Q: The target is a bacterial SRPBCC family protein, with this sequence: MIRGEGVEWIEGVTPQQVFDFVLDPAQYTKADTKIRWVTKLGDVPNGMIAREDGSFLGVANGSVVTRYVWEPPHKIDVTLEHGFIRGLHAWFEIDAHDGGTRLRHVEEVDFGWGPLGWIHDALLRSWWQKSVRQEVAEIARLLRAGERGKGLAAL

The starting nanobody, numbered sequentially along its chain, is: QVQLQESGGGLVQPGGSLRLSCAASGLTARVLTASWYRQAPGKERELVATTDVVDDTTQYADSVKGRFTISRDNAKNTVSLQMNSLKPEDTAVYYCNLLTLRDGVYKDYWGQGTQVTVSS

Predicted complex (target, then binder):
Amino acid sequence: MIRGEGVEWIEGVTPQQVFDFVLDPAQYTKADTKIRWVTKLGDVPNGMIAREDGSFLGVANGSVVTRYVWEPPHKIDVTLEHGFIRGLHAWFEIDAHDGGTRLRHVEEVDFGWGPLGWIHDALLRSWWQKSVRQEVAEIARLLRAGERGKGLAAL
Amino acid sequence: QVQLQESGGGLVQPGGSLRLSCAASGLTARVLTASWYRQAPGKERELVATTDVVDDTTQYADSVKGRFTISRDNAKNTVSLQMNSLKPEDTAVYYCNLLTLRDGVYKDYWGQGTQVTVSS
């Protein structure tokens, strides 16, 4: 299990604006270099099922089917339904804080390597952690620059 | 046994057009998406176009937007890719992919690929 985490405080935006940005694939894919495409497959209560196509540092190109469950504007939870990897759990925590918004994003992945899986995890841990921190930093930069998402309307 | 067969590839001049088709046989599961991928020598396979078979929502890679059109034939189990204004950069093996769902189980099916060569 490899884990990455990023935290940013973003001045001058509301939790709803952050929520709307991260749920809009047209905006979110600017920040998350691992994901190129998000295709909605259907609705579930307070969420959706989606297909996501991406690249994981050239090691694992492929697509996954994910389940999103959200509590606007504060939480988005993403779990693996199907894909080339063994496990995926990612989430966003979005809270008002000191006249701005605190965004926390965590991504946990299990690539499911064979008998040497612990070696592959050790090699990728730093890359994965850096990728998630950079993603959250880029989300904050785009929001500070005035970029906005359409939220659920984009889905 | 599910089989996907691509056809329509070939050699074409820059600026030309080709139409790829993907025929599915033996398919008993519900199709959720139909997609075209391509892989040039020495490069990673990339998504070119996809359609949600349920909602007919289409998406395209930026490099092909406005030139390529994905479509479904009313004769079910066939998906096509119309490729116009072809460039040497479009040279690749093109693959059809279907994502299916049956009894709560997701499966991806891939064709064997068809070569597209755009020669300047």

A: Every structure and binding change described here is a computational prediction, not an observation.

Q: Is the binder mutation L99R predicted to weaken binding?

A: Yes, greatly. L99, in CDR3, rests against the target's V65, and with arginine there the model finds no reliable binding pose. A long, charged side chain is probably a poor partner for valine's small hydrocarbon surface. Leucine stays.

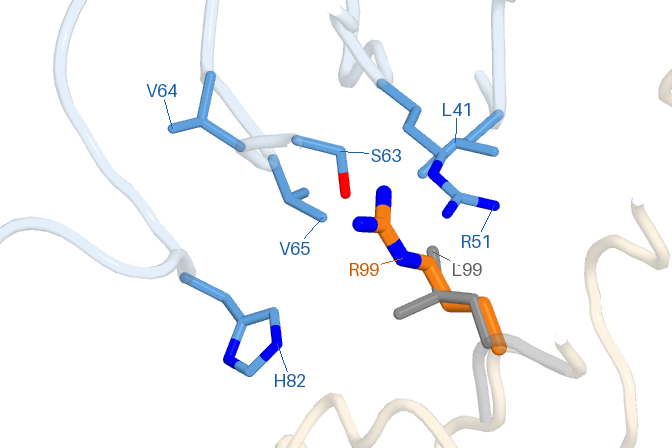
L99R overlaid on the earlier pose near the target's R51, V65 and H82, with the old side chain gray, the new one orange and target residues blue. These views use one predicted model apiece and draw its polar contacts as dashes; the text follows the consensus of the predictions, so the two can differ.

Q: Any predicted binding penalty from K107Q?

A: None, and no bonus either. Lysine and glutamine at this CDR3 position both only graze the target's H82, so the positive charge seems to matter little. The starting design remains the best so far.

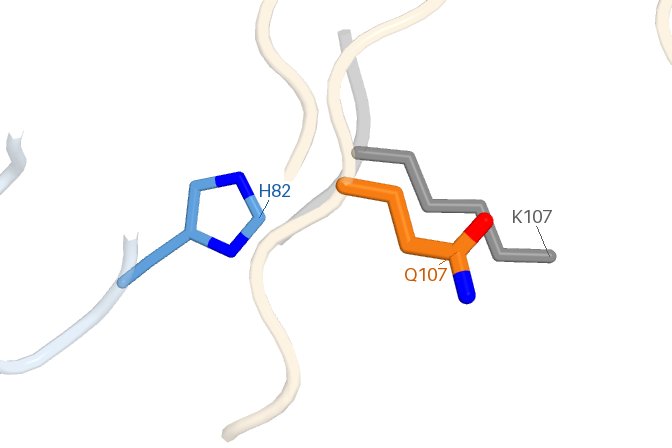
K107Q beside the target's H82.

Q: If the Y106R variant were made, would it be expected to lose grip on the target?

A: Yes, its grip would loosen sharply. Y106 in CDR3 lies against the target's V65, E81 and H82, and its backbone hydrogen-bonds to H82. Arginine could in principle pair with E81, yet no convincing complex emerges, suggesting that the broad aromatic ring matters more. Tyrosine stays.

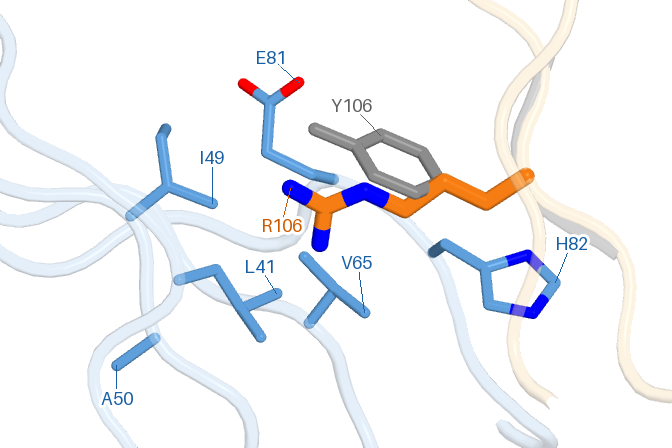
Y106R overlaid on the earlier pose near the target's V65, E81 and H82.

Q: Would the N97W variant be a stronger or a weaker candidate for binding?

A: Neither; it seems equivalent in the model. N97 in CDR3 hydrogen-bonds to the target's R51, whereas tryptophan packs against R51 and S63. Elsewhere, the binder's T33 gains packing on R51, its D52 forms a salt bridge with R51, and its Y37 shifts a hydrogen bond from R51 to S63, while its L32 leaves the target's L41. Gains and losses may cancel, and the mutation is not kept.

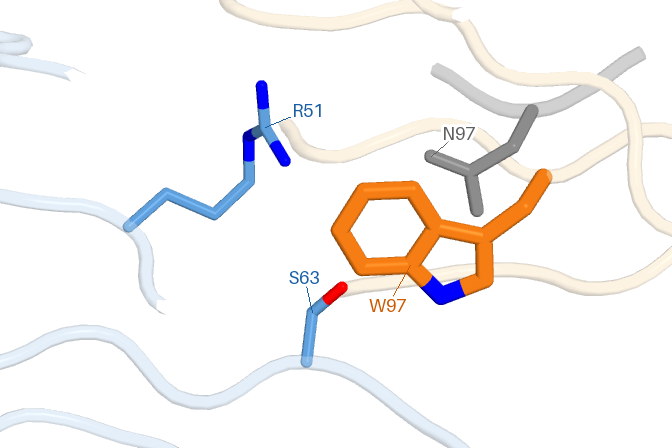
N97W with the target's R51 and S63.

Q: Do T33S, D55Y and D103R together weaken predicted binding?

A: No, they strengthen it, giving a new best design so far. In CDR2, D55 has no lasting contact, but tyrosine lies along the target's K40, L41 and G42 and hydrogen-bonds to D43, including its backbone. Serine at 33 in CDR1 preserves threonine's hydrogen bond to the target's R51, and position 103 in CDR3 makes no stable contact either way. Y55 is the likeliest contributor, though this step cannot separate the three.

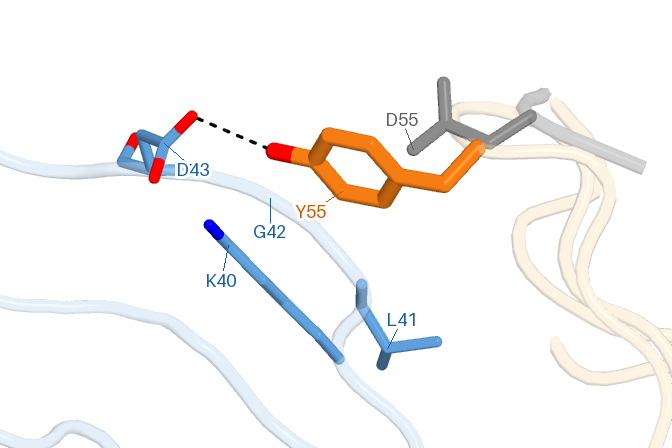
D55Y with the target's K40, L41, G42 and D43.

Q: Any modelled penalty from Y55I?

A: Yes, a large one. Isoleucine retains the packing on the target's K40 but loses L41, G42 and the hydrogen bonds to D43, presumably because it is shorter and has no hydroxyl. New contacts from the binder's E44 to the target's N61, and the binder's D52 to L41, do not compensate. Y55 stays.

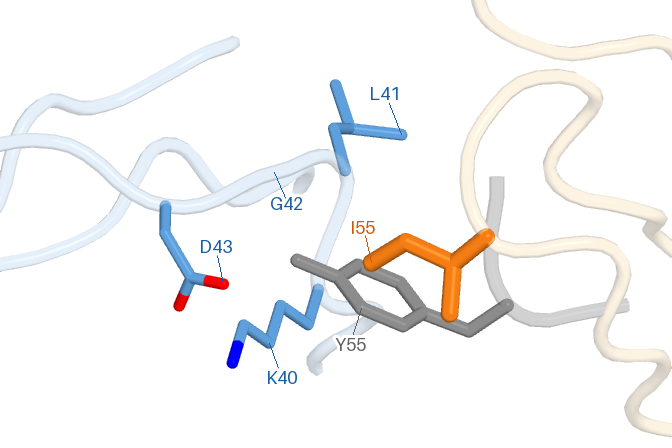
Y55I with the target's K40, L41, G42 and D43.

Q: Would a D52A variant be expected to lose grip?

A: No, its grip would tighten, and it becomes the best design so far. Both side chains at this CDR2 position merely brush the target's T39, K40 and L41, so contacts do not explain the gain. Possibly alanine avoids the cost of partly shielding a charge from water.

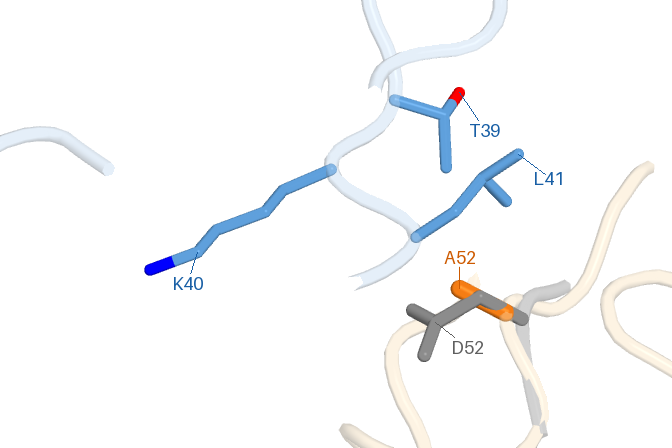
D52A near the target's T39, K40 and L41.

Q: Would adding S33G, S35F and Y106Q make a stronger or a weaker candidate?

A: Much weaker, the model suggests, with no dependable pose. The binder's S33 and S35 in CDR1 both hydrogen-bond to the target's R51, and neither replacement has a hydroxyl. Glutamine also removes the ring of Y106, which in the best design so far covers the target's V65, E81 and H82 and hydrogen-bonds to E81. Any of these could be responsible, and none is kept.

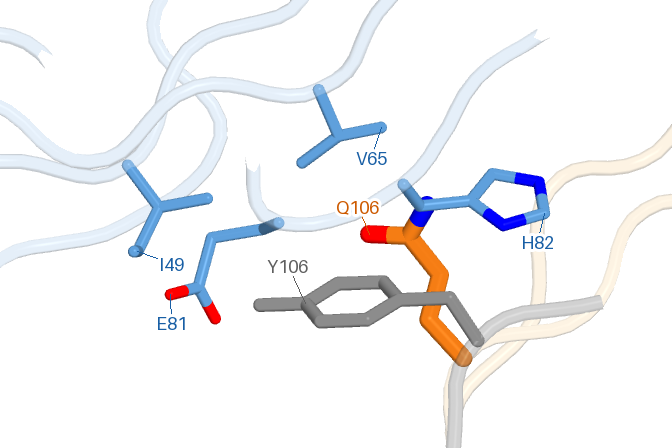
Y106Q overlaid on the earlier pose near the target's I49, V65, E81 and H82.

Q: Are L32P, T50P and D108N together predicted to weaken binding?

A: Yes, severely, and all are dropped. Beforehand, L32 in CDR1 touches the target's L41, T50 in CDR2 touches W37, and D108 in CDR3 hydrogen-bonds to H82. Afterwards, the model cannot place the binder with confidence. The prolines may distort the backbone, and asparagine removes a negative charge near the target's R51, but their separate effects are unknown.

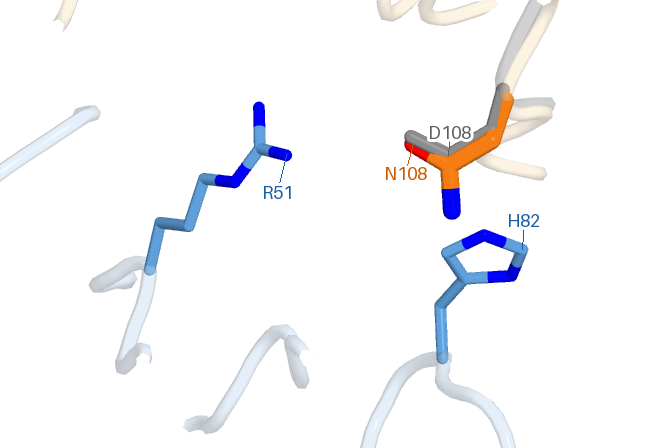
D108N overlaid on the earlier pose near the target's R51 and H82.

Q: Any predicted penalty from combining A52V, Y55F and Y106T?

A: Yes, a heavy one, with no trustworthy pose. Valine adds bulk beside the target's T39 to L41, phenylalanine lacks the hydroxyl Y55 can offer the target's D43, and threonine replaces the ring against V65, E81 and H82. This does not show that phenylalanine alone would be harmful. The best design so far is unchanged.

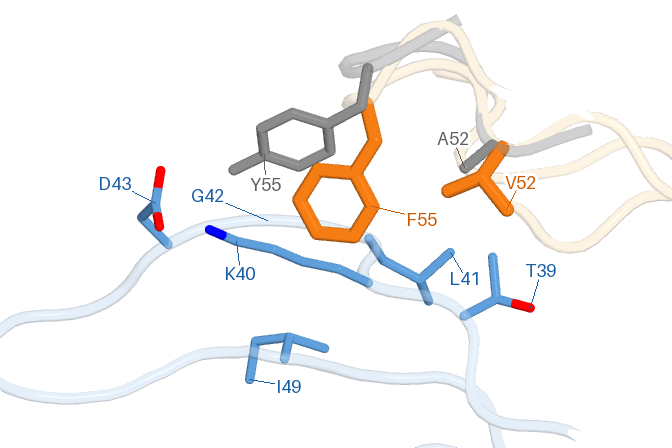
Y55F and A52V overlaid on the earlier pose near the target's T39 to D43 and I49.

Q: Would a Y106K variant be expected to lose grip?

A: Yes, substantially. Lysine still touches the target's V65 and H82 and makes a salt bridge with E81 in place of tyrosine's hydrogen bond, while the binder's L32 slips off the target's L41. As with arginine, a complementary charge appears to be no substitute for the ring, so tyrosine stays.

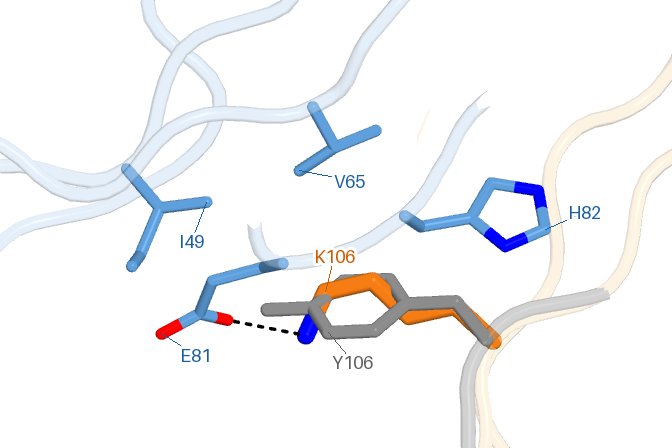
Y106K with the target's I49, V65, E81 and H82.

Q: Would S33V, Y55L and R102T together give a stronger or a weaker candidate?

A: Neither; the prediction is about level, and they are not kept. V33 trades the hydrogen bond to the target's R51 for packing on R51 and L41. L55 holds the target's K40 and L41 but gives up G42 and D43, and position 102 in CDR3 has no persistent contact either way. The binder's D108 gains a salt bridge to R51, while its S35 loses R51 and its L32 loses L41. Unlike isoleucine, leucine at 55 still reaches L41, which may help, though the accompanying mutations could also compensate.

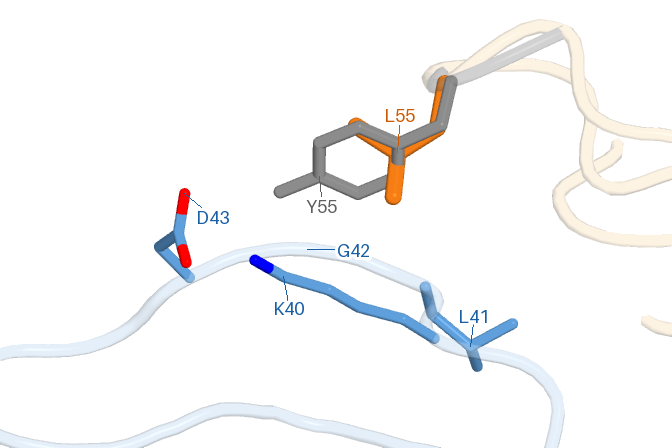
Y55L with the target's K40, L41, G42 and D43.

Q: Does K107H weaken binding in the model?

A: No, binding looks unaffected. Histidine, like lysine and glutamine, only skims the target's H82, so this position seems tolerant. Lysine is retained.

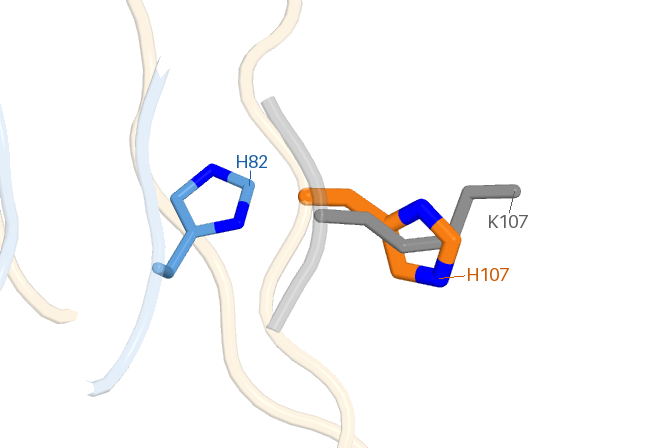
K107H beside the target's H82.

Q: Any computed penalty from Y55S, T57I and L99Y together?

A: Yes, a steep one, and no credible complex forms. Serine is probably too short to cover the target's K40 to D43 as Y55 does, and tyrosine may crowd the target's V65 where L99 fits. T57 in CDR2 has only a glancing contact with the target's T39 beforehand. The blame cannot be divided, and all three are discarded.

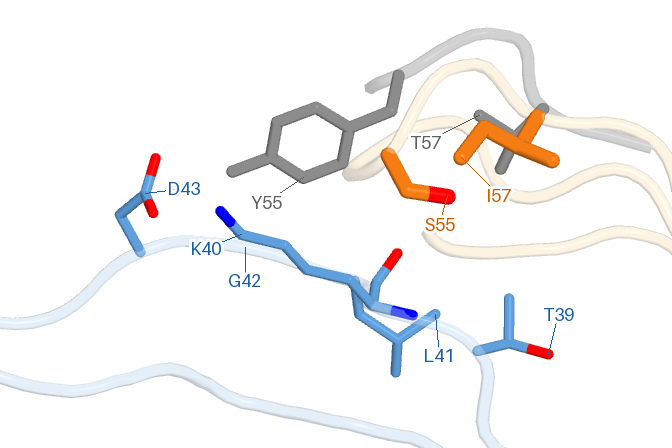
Y55S and T57I overlaid on the earlier pose near the target's T39 to D43.

Q: Would an N97S variant be expected to lose grip?

A: No, its grip would tighten, and the mutation is kept. By now N97 hardly reaches the target's R51, and serine makes no sustained contact. The binder's T57 settles against the target's T39, while its Y37 and Q59 lose hydrogen bonds to the target's D53 and T39, respectively. These shifts offer no clear explanation for the gain.

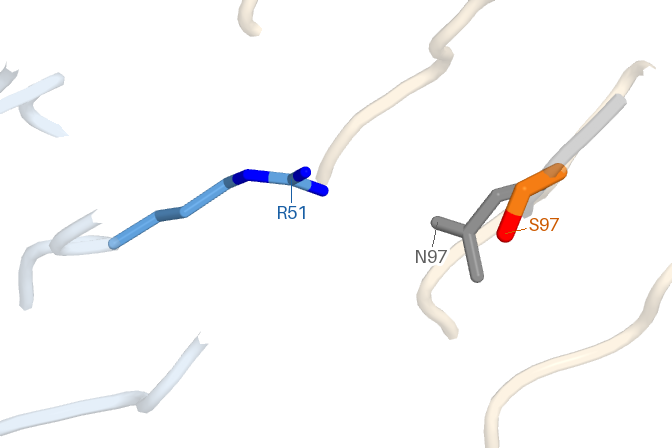
N97S near the target's R51.

Q: Which design is best overall?

A: The one carrying T33S, D52A, D55Y, N97S and D103R, which has a confidently modelled interface and is predicted to bind far better than the start: QVQLQESGGGLVQPGGSLRLSCAASGLTARVLSASWYRQAPGKERELVATTAVVYDTTQYADSVKGRFTISRDNAKNTVSLQMNSLKPEDTAVYYCSLLTLRRGVYKDYWGQGTQVTVSS

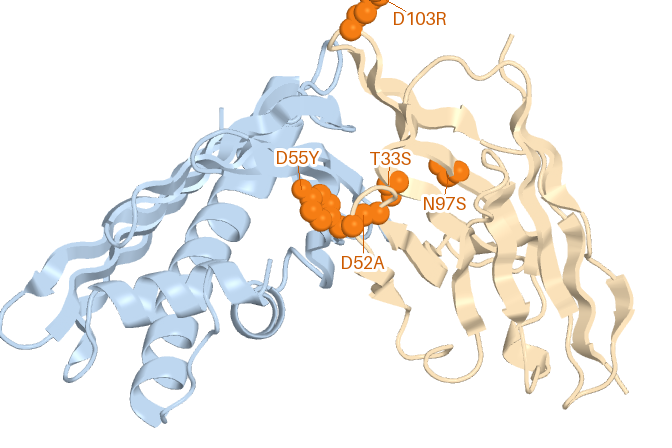
The final complex, with the target pale blue, the binder pale orange and side chains that differ from the start as orange spheres.

Q: What does this target want from a binder?

A: The predictions favor broad coverage of its exposed strands. That means tyrosine at binder position 106 against the target's V65, E81 and H82, leucine at 99 against V65, and a large side chain at 55 along K40 and L41, with tyrosine also reaching G42 and D43.

In the best design, hydroxyls on the binder's S33, S35 and Y37 engage the target's R51, and the binder's D108 bonds to H82. The binder's L47, Q59 and A61 surround the target's W37, while its L32 and T57 meet the target's L41 and T39. Most of these supporting contacts are not tested individually.

On the binder, the predictions also favor alanine over aspartate at 52 and serine over asparagine at 97, and leave latitude at 107. They argue against arginine at 99, arginine or lysine at 106, and isoleucine at 55, and, less certainly, against prolines at 32 and 50.